Target, a GIY-YIG nuclease family protein from Candidatus Lokiarchaeota archaeon: MRGTYLLSVALEKDAHITIGALGEIFFPPGSYIYVGSAMAQRGALTLEHRVRRHLLSPDEKSIRWHIDYFLANRETSIVSIHLIPSKIRLECLIAEGLLSNCDNSIPKFGCSDCKCESHLFYFNEYPNLETMLR

Starting binder, a 117-residue nanobody (VHH): QVQLQESGGGLVQAGGSLRLSCKASGITFIINSMTWYRQAPGKERELVALINRRGSARTVDSVKGRFTISRDNVQNTVYLEMNNLKPEDTAVYYCNAKTRERGRDYWGQGTQVTVSS

A model of the two together, with the target as the first chain:
């Protein structure tokens, strides 16, 4: 299955986390929404496999993407996951909607091959994603 | 044009208090949040406190219990009440407004806070 997914991640305490080439970044406690893409019809880059991999504990996976560094911090926990099946790449469109509504964002997070400002968005309180997913 | 003006900085003895203000003018967009950052000499700018448009506030651990962020929506002003100030709080304090418009943050010019021992 192809499409876009949203990870809702809670962070309980302040954290300084090294995010690959972005370097050390400060993360305040609160709610984070990560926008990910899985545009393959088969294999590890399908929605199902990508989401399943993110649900693995930090000790059960190797670090590959910016989100892996973030989720490896023991103070993070995935609270919910929203799947948006689509044959059309919607990742940047959805990221722009979140950017318009977030309390803050993590610049260039997950944005190596796109013009989006970020794919990781901060909220003081957990947002209503259904309101944002129109 | 949106402009942010900080005020209230100055020189204060350790243990003292200051109240910073950030007045926003020329607002043509919804402001999602307003944030205080600080930058000490030779250090990177760091977040201190954030308040969103619903009034939910957060502060970082290093200032928890000492700093309080608040806002006055009528005057479009955000405050940072700083109590029990310490020398490590010495920095230029910047106000930031994150708007609903894509990719647009607004920054003030900063106000110097100096805490002497």
């Amino acid at each position: 299955m192809r499409g876009t997914y949203l990870l809702s991640v809670a962070l309980e305490k302040d954290a300084h986390i090294t995010i690959g080439a972005l370097g050390e970044i400060f993360f305040p406690p609160g709610s984070y929404i990560y926008v990910g893409s899985a545009m393959a019809q088969r294999g590890a880059l399908t929605l199902e496999h990508r989401v399943r991999r993110h649900l693995l504990s930090p000790d059960e996976k190797s670090i590959r993407w910016h989100i892996d560094y973030f989720l490896a911090n023991r103070e993070t926990s995935i609270v919910s996951i929203h799947l948006i099946p689509s044959k059309i790449r919607l990742e940047c469109l959805i990221a722009e909607g979140l950017l318009s509504n977030c309390d803050n964002s993590i610049p260039k997070f997950g944005c190596s091959d796109c013009k989006c400002e970020s794919h990781l968005f901060y909220f003081n309180e957990y947002p209503n994603l259904e309101t944002m997913l129109r | 044009q949106v402009q942010l003006q900080e005020s209230g900085g100055g020189l204060v003895q350790a243990g003292g208090s200051l109240r910073l203000s950030c007045k926003a003018s020329g607002i043509t967009f919804i402001i999602n949040s307003m944030t205080w950052y600080r930058q000490a000499p030779g250090k990177e700018r760091e977040l201190v406190a954030l308040i969103n448009r619903r009034g939910s506030a957060r502060t970082v651990d290093s200032v928890k219990g000492r700093f309080t962020i608040s806002r006055d929506n009528v005057q479009n002003t955000v405050y940072l009440e700083m109590n029990n100030l310490k020398p490590e709080d010495t920095a230029v304090y910047y106000c930031n407004a994150k708007t609903r418009e894509r990719g647009r943050d607004y920054w003030g010019q900063g106000t110097q806070v100096t805490v002497s021992s």

The site combined strand residues of the target (Phe26, Asp103, Asn104, Tyr122), a helix carrying Glu96 and Ser100, and loop residues including Asn124 and Glu125. It was largely polar and acidic. All three binder CDRs reached target Asp103, and framework residues extended the contact to target Phe26 and Asp14.

Every structure and every change in binding described here was predicted, and none was measured. Residues were numbered sequentially along each chain, without an antibody scheme. Each mutant was made from the best design so far, called the parent sequence.

## Mutant 1: R102K

R102K left predicted affinity essentially unchanged. Binder Arg102, in CDR3, had formed a salt bridge with target Glu96, and lysine did the same. Either positive group apparently suited this acidic spot on the helix. The parent sequence was retained.

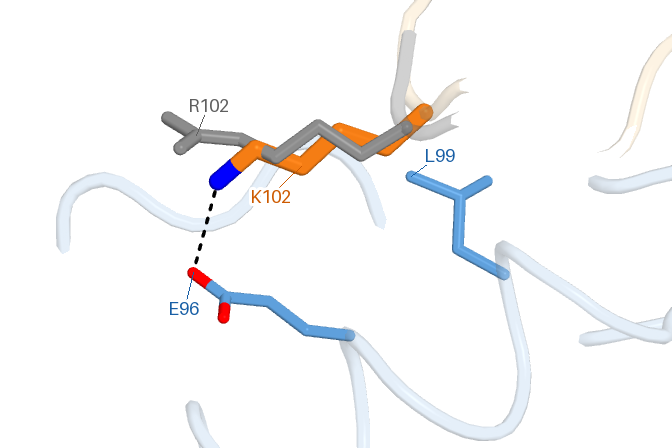
R102K beside target Glu96 and Leu99, with the old side chain in gray, the new one in orange and target residues in blue. Throughout, dashed lines are the polar contacts of just the one model drawn; a bond that most other predictions lack is treated as absent in the text.

## Mutant 2: K98R and R100N

Together, the CDR3 changes K98R and R100N were predicted to boost binding greatly. Binder Lys98 had rested against target Asp103 and Asn104; Arg98 lay against Asn104 and hydrogen-bonded to it and to Ser105. Binder residue 100 only grazed the helix before and after, while the backbone of binder Leu50 gained a hydrogen bond to target Asn124. Arginine's broad, donor-rich tip plausibly suited the polar strand, though this mutant could not separate the changes. Both entered the parent sequence.

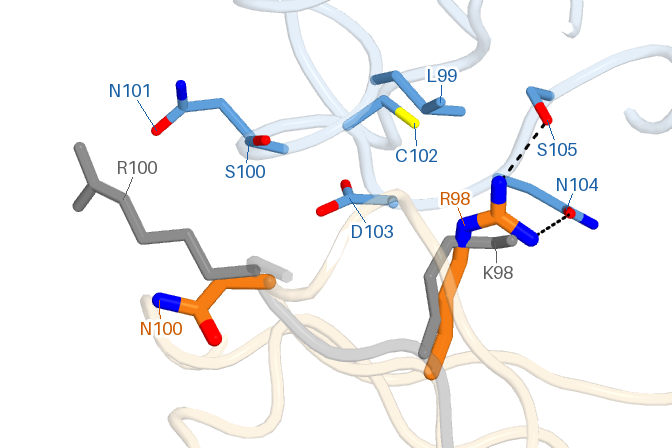
K98R and R100N with the target stretch from Leu99 to Ser105.

## Mutant 3: F29D

With F29D, in CDR1, computed binding went up. Neither phenylalanine nor aspartate made lasting contact with the target, so local contacts did not explain the gain. Elsewhere, binder Tyr37 recovered a hydrogen bond to target Asn104 seen in the starting design, and binder Arg58 settled against target Gly30, which suggested an indirect effect. F29D was carried forward.

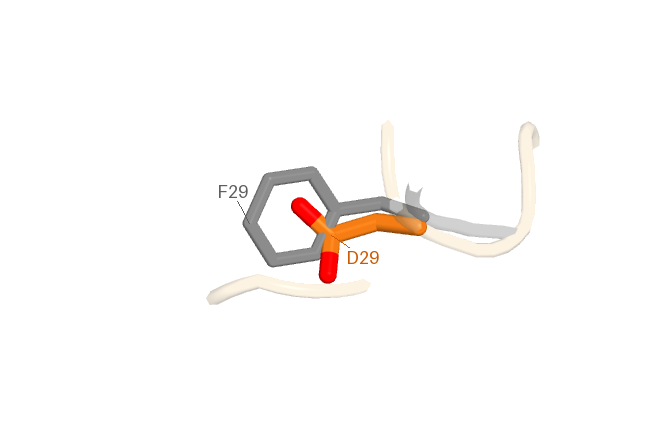
F29D, with no target residue near enough to be drawn.

## Mutant 4: A57H

Predicted affinity was lower with A57H, in CDR2. Binder Ala57 had only brushed target Asn124, whereas His57 hydrogen-bonded to it through the binder backbone. Binder Ser56 and Arg58 also gained hydrogen bonds, to target Asn124 and the Pro29 backbone respectively. However, binder Leu50 lost its backbone bond to Asn124, and Arg58 left target Gly30. The larger side chain may have shifted the loop at a cost the new bonds did not repay. Alanine stayed.

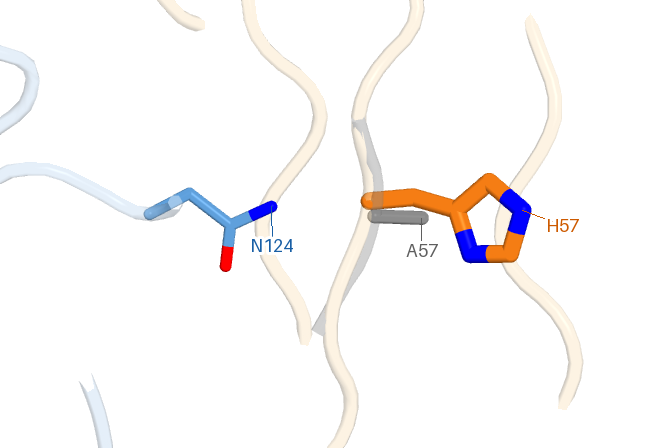
A57H beside target Asn124.

## Mutant 5: R98Q

R98Q decreased predicted affinity sharply. Binder Arg98 had hydrogen-bonded to target Asn104 and Ser105. With glutamine, the nanobody sat differently, and Gln98 lay against target Phe26 and bonded to its backbone. A shorter, neutral side chain probably could not hold the original arrangement, despite being polar. The change was dropped.

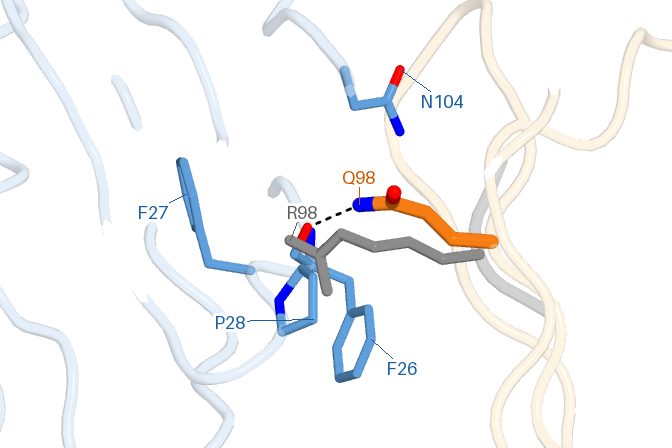
R98Q near target Phe26, Phe27, Pro28 and Asn104, with the old binder laid onto the new pose.

## Mutant 6: R58D and N100T

The pair R58D and N100T was expected to hurt binding badly. In the parent sequence, CDR2 Arg58 lay along target Pro29, Gly30 and Asn124 and bonded to the Asn124 backbone, while the backbone of binder Asn100 bonded to target Ser100. The mutant could not be placed reliably. Aspartate would lack arginine's reach and bring negative charge to an acidic site, but the threonine could also have contributed. Neither was kept.

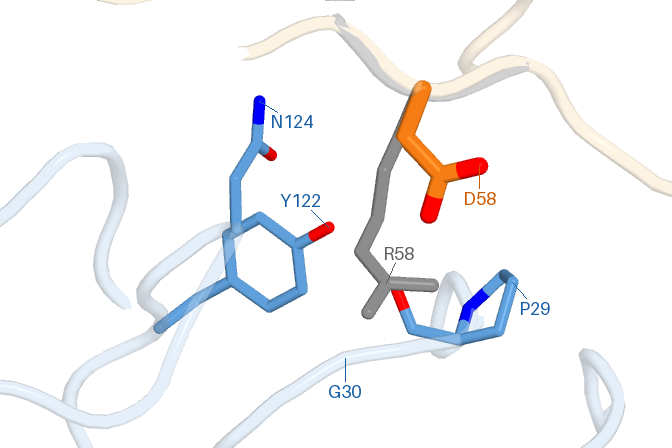
R58D near target Pro29, Gly30, Tyr122 and Asn124, with the mutant laid onto the parent's pose.

## Mutant 7: L50I

L50I, in CDR2, increased predicted affinity. Like leucine, binder Ile50 sat against target Asp103 and Tyr122 and made a backbone hydrogen bond to Asn124. Binder Arg54 lost a salt bridge to target Asp103, and binder Arg58 lost contact with target Gly30, so the contacts did not account for the gain. Branching closer to the backbone may have given a better fit. Ile50 joined the parent sequence.

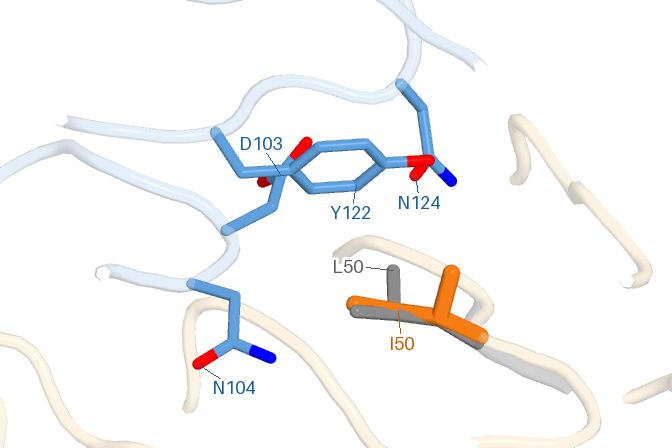
L50I among target Asp103, Asn104, Tyr122 and Asn124.

## Mutant 8: N100Q and R102L

Computed binding went down steeply with N100Q and R102L. Binder Asn100 and Arg102 had tied CDR3 to target Ser100 and Glu96, and the mutant had no dependable bound position. Leucine could not form the salt bridge that arginine and lysine had made, a plausible cause, although the glutamine was not tested alone. Both changes were discarded.

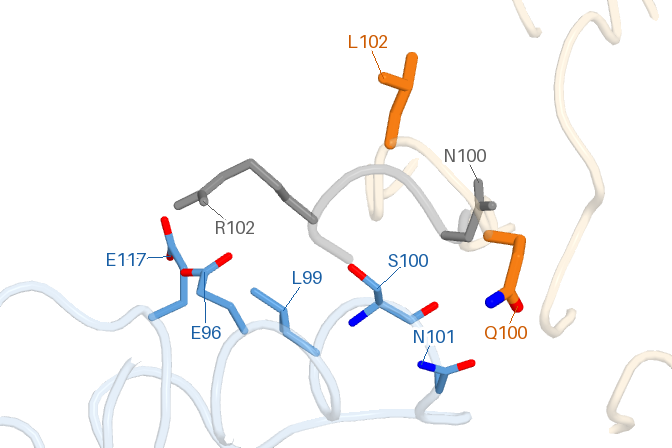
N100Q and R102L, overlaid on the parent's pose, near target Glu96, Leu99, Ser100, Asn101 and Glu117.

## Mutant 9: R53I and N100K

With R53I and N100K, predicted affinity stayed about level. Binder residue 53, in CDR2, had no persistent target contact as either arginine or isoleucine. Binder Lys100 exchanged the backbone hydrogen bond to target Ser100 for packing against that residue and a hydrogen bond to Asn101, possibly an even trade. The parent sequence stood.

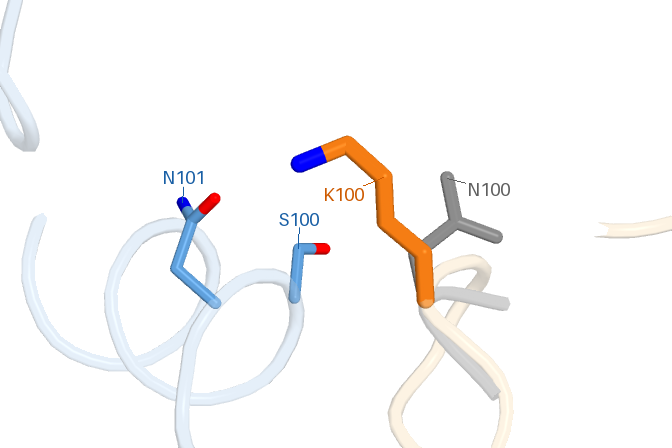
N100K beside target Ser100 and Asn101.

## Mutant 10: I50L and R98K

I50L and R98K, both returns to starting residues, were predicted to diminish binding greatly. Binder Leu50 only skimmed target Asp103, Tyr122 and Asn124, and Lys98 touched Asp103 and Asn104 without arginine's hydrogen bonds. Binder Asn32 also lost its bond to the target Cys102 backbone. The fall exceeded the gain from L50I alone, suggesting that losing Arg98 contributed. Ile50 and Arg98 remained.

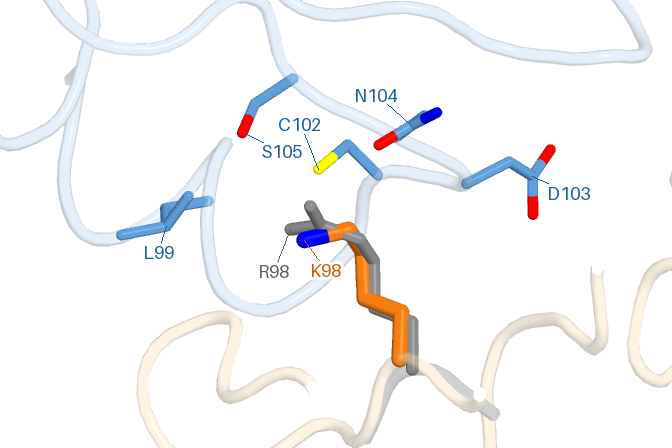
R98K with target Leu99 and Cys102 through Ser105.

## Mutant 11: S33R and I50R

Predicted affinity was much lower with S33R and I50R. Binder Ser33, in CDR1, had hydrogen-bonded to the backbone of target Asp103, and Ile50 had pressed against that same residue and Tyr122. No trustworthy complex emerged for the mutant. Although arginine would complement an aspartate's charge, there was probably too little room for one or both long side chains. The pair was rejected.

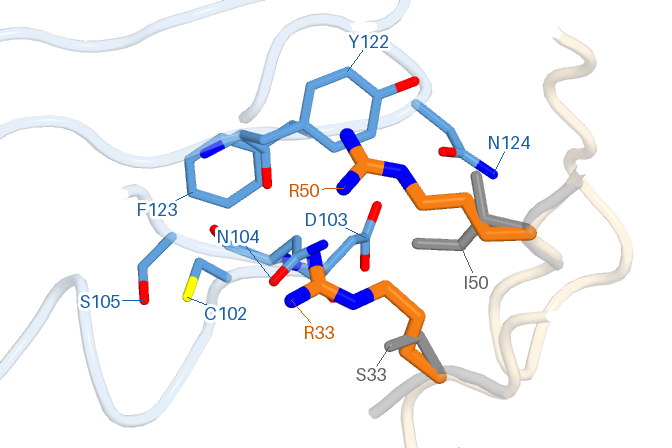
I50R and S33R, overlaid on the parent's pose, near target Cys102 through Ser105 and Tyr122 through Asn124.

## Mutant 12: N32Y and G103R

N32Y combined with G103R was expected to hurt binding severely. The amide of CDR1 Asn32 had bonded to the target backbone at Ser100 and Cys102, while CDR3 Gly103 just reached target Leu99. The mutant's placement was uncertain. A bulky ring may have broken those bonds, or arginine may have crowded a loop that relied on glycine. Neither change was adopted.

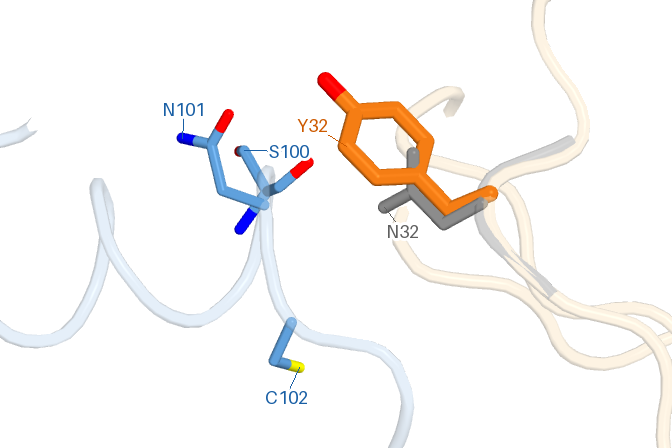
N32Y, overlaid on the parent's pose, beside target Ser100, Asn101 and Cys102.

## Mutant 13: N52G

N52G caused a large decrease in predicted affinity. Binder Asn52, in CDR2, had sat against target Asp103 and hydrogen-bonded to it and Glu125. With glycine, no reliable binding arrangement was found. Removing the amide that linked these acids was a likely cause, perhaps along with added loop flexibility. Asparagine was retained.

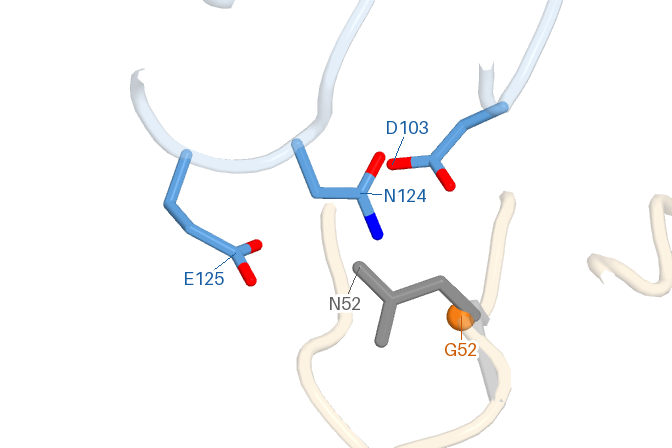
N52G, overlaid on the parent's pose, near target Asp103, Asn124 and Glu125.

## Mutant 14: N100K

N100K alone made little difference to computed binding. As in mutant 9, binder Lys100 touched target Ser100 and hydrogen-bonded to Asn101, replacing the backbone bond to Ser100. This supported the idea of an even trade and implied that R53I had also mattered little. The parent sequence kept Asn100.

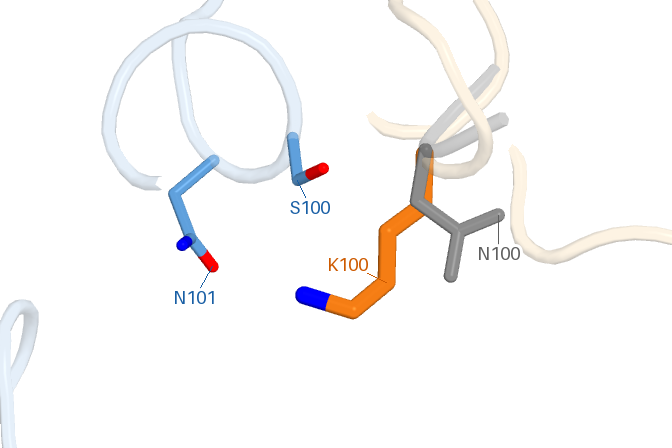
N100K with target Ser100 and Asn101.

## Mutant 15: R98F

R98F was predicted to diminish binding strongly. Phenylalanine offered bulk but no side-chain donors to replace the hydrogen bonds from binder Arg98 to target Asn104 and Ser105, and the complex could not be modelled with confidence. Size alone seemed insufficient against this polar strand. The change was set aside.

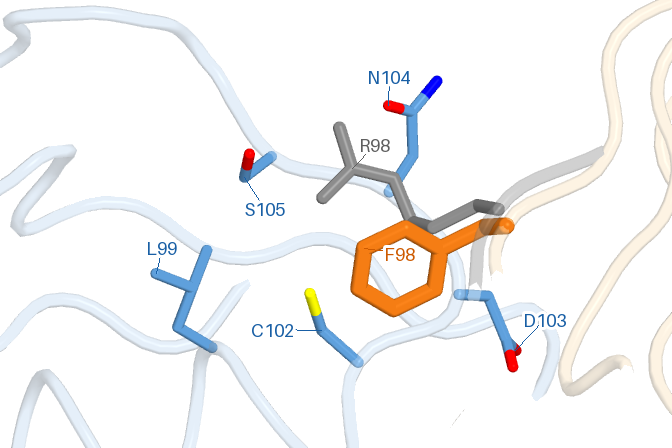
R98F, overlaid on the parent's pose, near target Leu99 and Cys102 through Ser105.

## Mutant 16: R98S and G103P

With R98S and G103P, computed binding went far down. The mutant had no well-defined place on the target. Serine was probably too short to bond with target Asn104 and Ser105 as Arg98 had, and proline in place of binder Gly103, near target Leu99, may have distorted CDR3. Their effects could not be separated, and both were dropped.

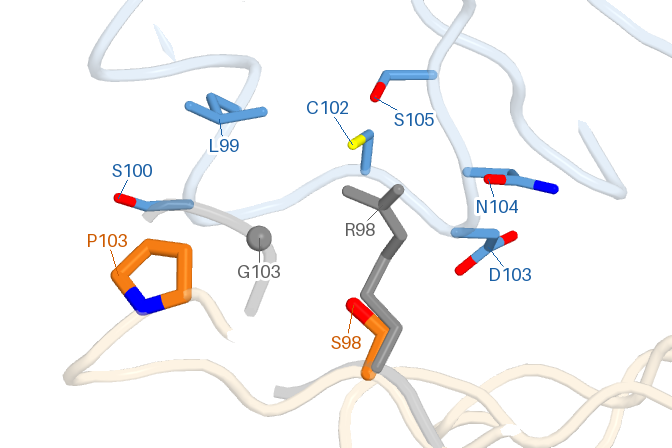
R98S and G103P, overlaid on the parent's pose, near target Leu99, Ser100 and Cys102 through Ser105.

## Mutant 17: N52D and R98L

Predicted affinity decreased greatly with N52D and R98L. The modelled complex was too uncertain to show new contacts. Aspartate at binder position 52 would put negative charge where an amide had bonded to target Asp103 and Glu125, and leucine could not reproduce the bonds from Arg98 to target Asn104 and Ser105. Either might have been enough. The parent sequence was unchanged.

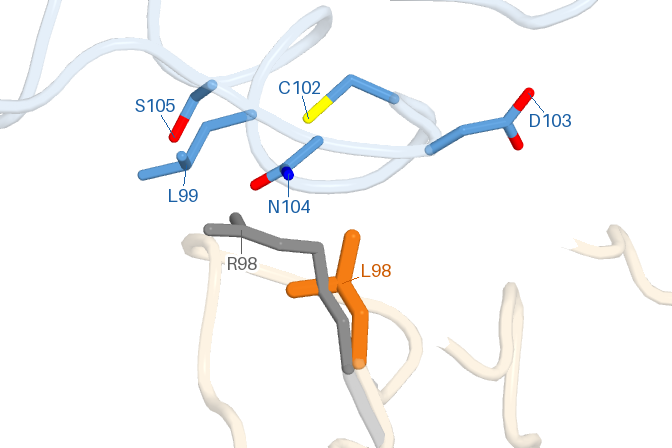
R98L, overlaid on the parent's pose, with target Leu99 and Cys102 through Ser105.

## Mutant 18: S33G

S33G gave much lower predicted affinity. Binder Ser33 had nestled against target Asp103 and hydrogen-bonded to its backbone, and with glycine the nanobody could not be positioned convincingly. The position seemed to need a small hydrogen-bonding side chain, a reading also consistent with mutant 11. Serine stayed.

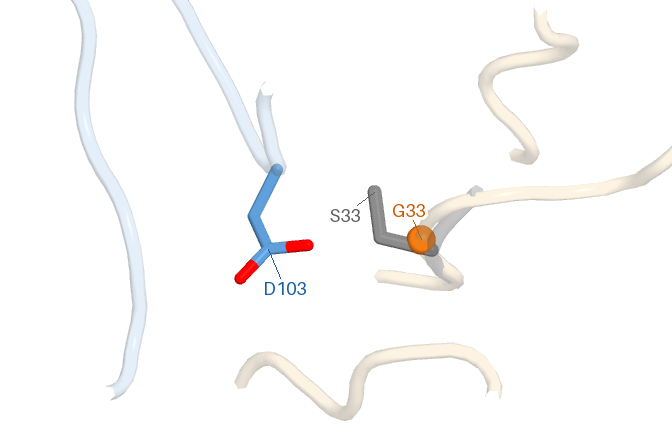
S33G beside target Asp103.

## Resulting design

The best design was mutant 7, carrying F29D, L50I, K98R and R100N. Its predicted affinity was far higher than that of the starting binder, and its interface was modelled with confidence.

Final sequence: QVQLQESGGGLVQAGGSLRLSCKASGITDIINSMTWYRQAPGKERELVAIINRRGSARTVDSVKGRFTISRDNVQNTVYLEMNNLKPEDTAVYYCNARTNERGRDYWGQGTQVTVSS

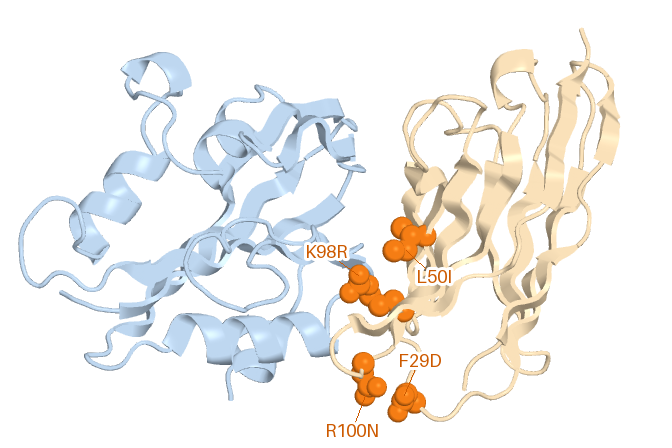
The whole final complex, with the target in pale blue, the binder in pale orange and side chains that differ from the start as orange spheres.

## What the target wanted

The predictions favored well-placed hydrogen bonds around the target strand from Asp103 to Ser105. Binder position 98 did best with arginine: glutamine and phenylalanine each fared far worse, as did paired changes involving lysine, serine or leucine. Around target Asp103, the preferred binder residues were a small hydroxyl-bearing Ser33, a neutral amide at Asn52, and isoleucine over leucine at 50.

Binder Asn32 and Arg58 bonded to the target backbone, and either arginine or lysine at 102 paired with target Glu96. These looked worth preserving, although the mutants that replaced Asn32, Arg58 or that positive charge each carried a second change. Framework Tyr37, Leu47, Val60 and Asp61, with CDR2 Arg54 and Ser56, completed the interface but were never varied. Binder position 100 accepted asparagine or lysine, 53 tolerated isoleucine, and 29 favored aspartate without steady target contact.

The predictions argued against glycine at binder position 33 or 52 and histidine at 57. More tentatively, since the evidence came from paired changes, they disfavored bulky replacements at 32, 33 or 50, acidic residues at 52 or 58, leucine at 102, and replacing binder Gly103.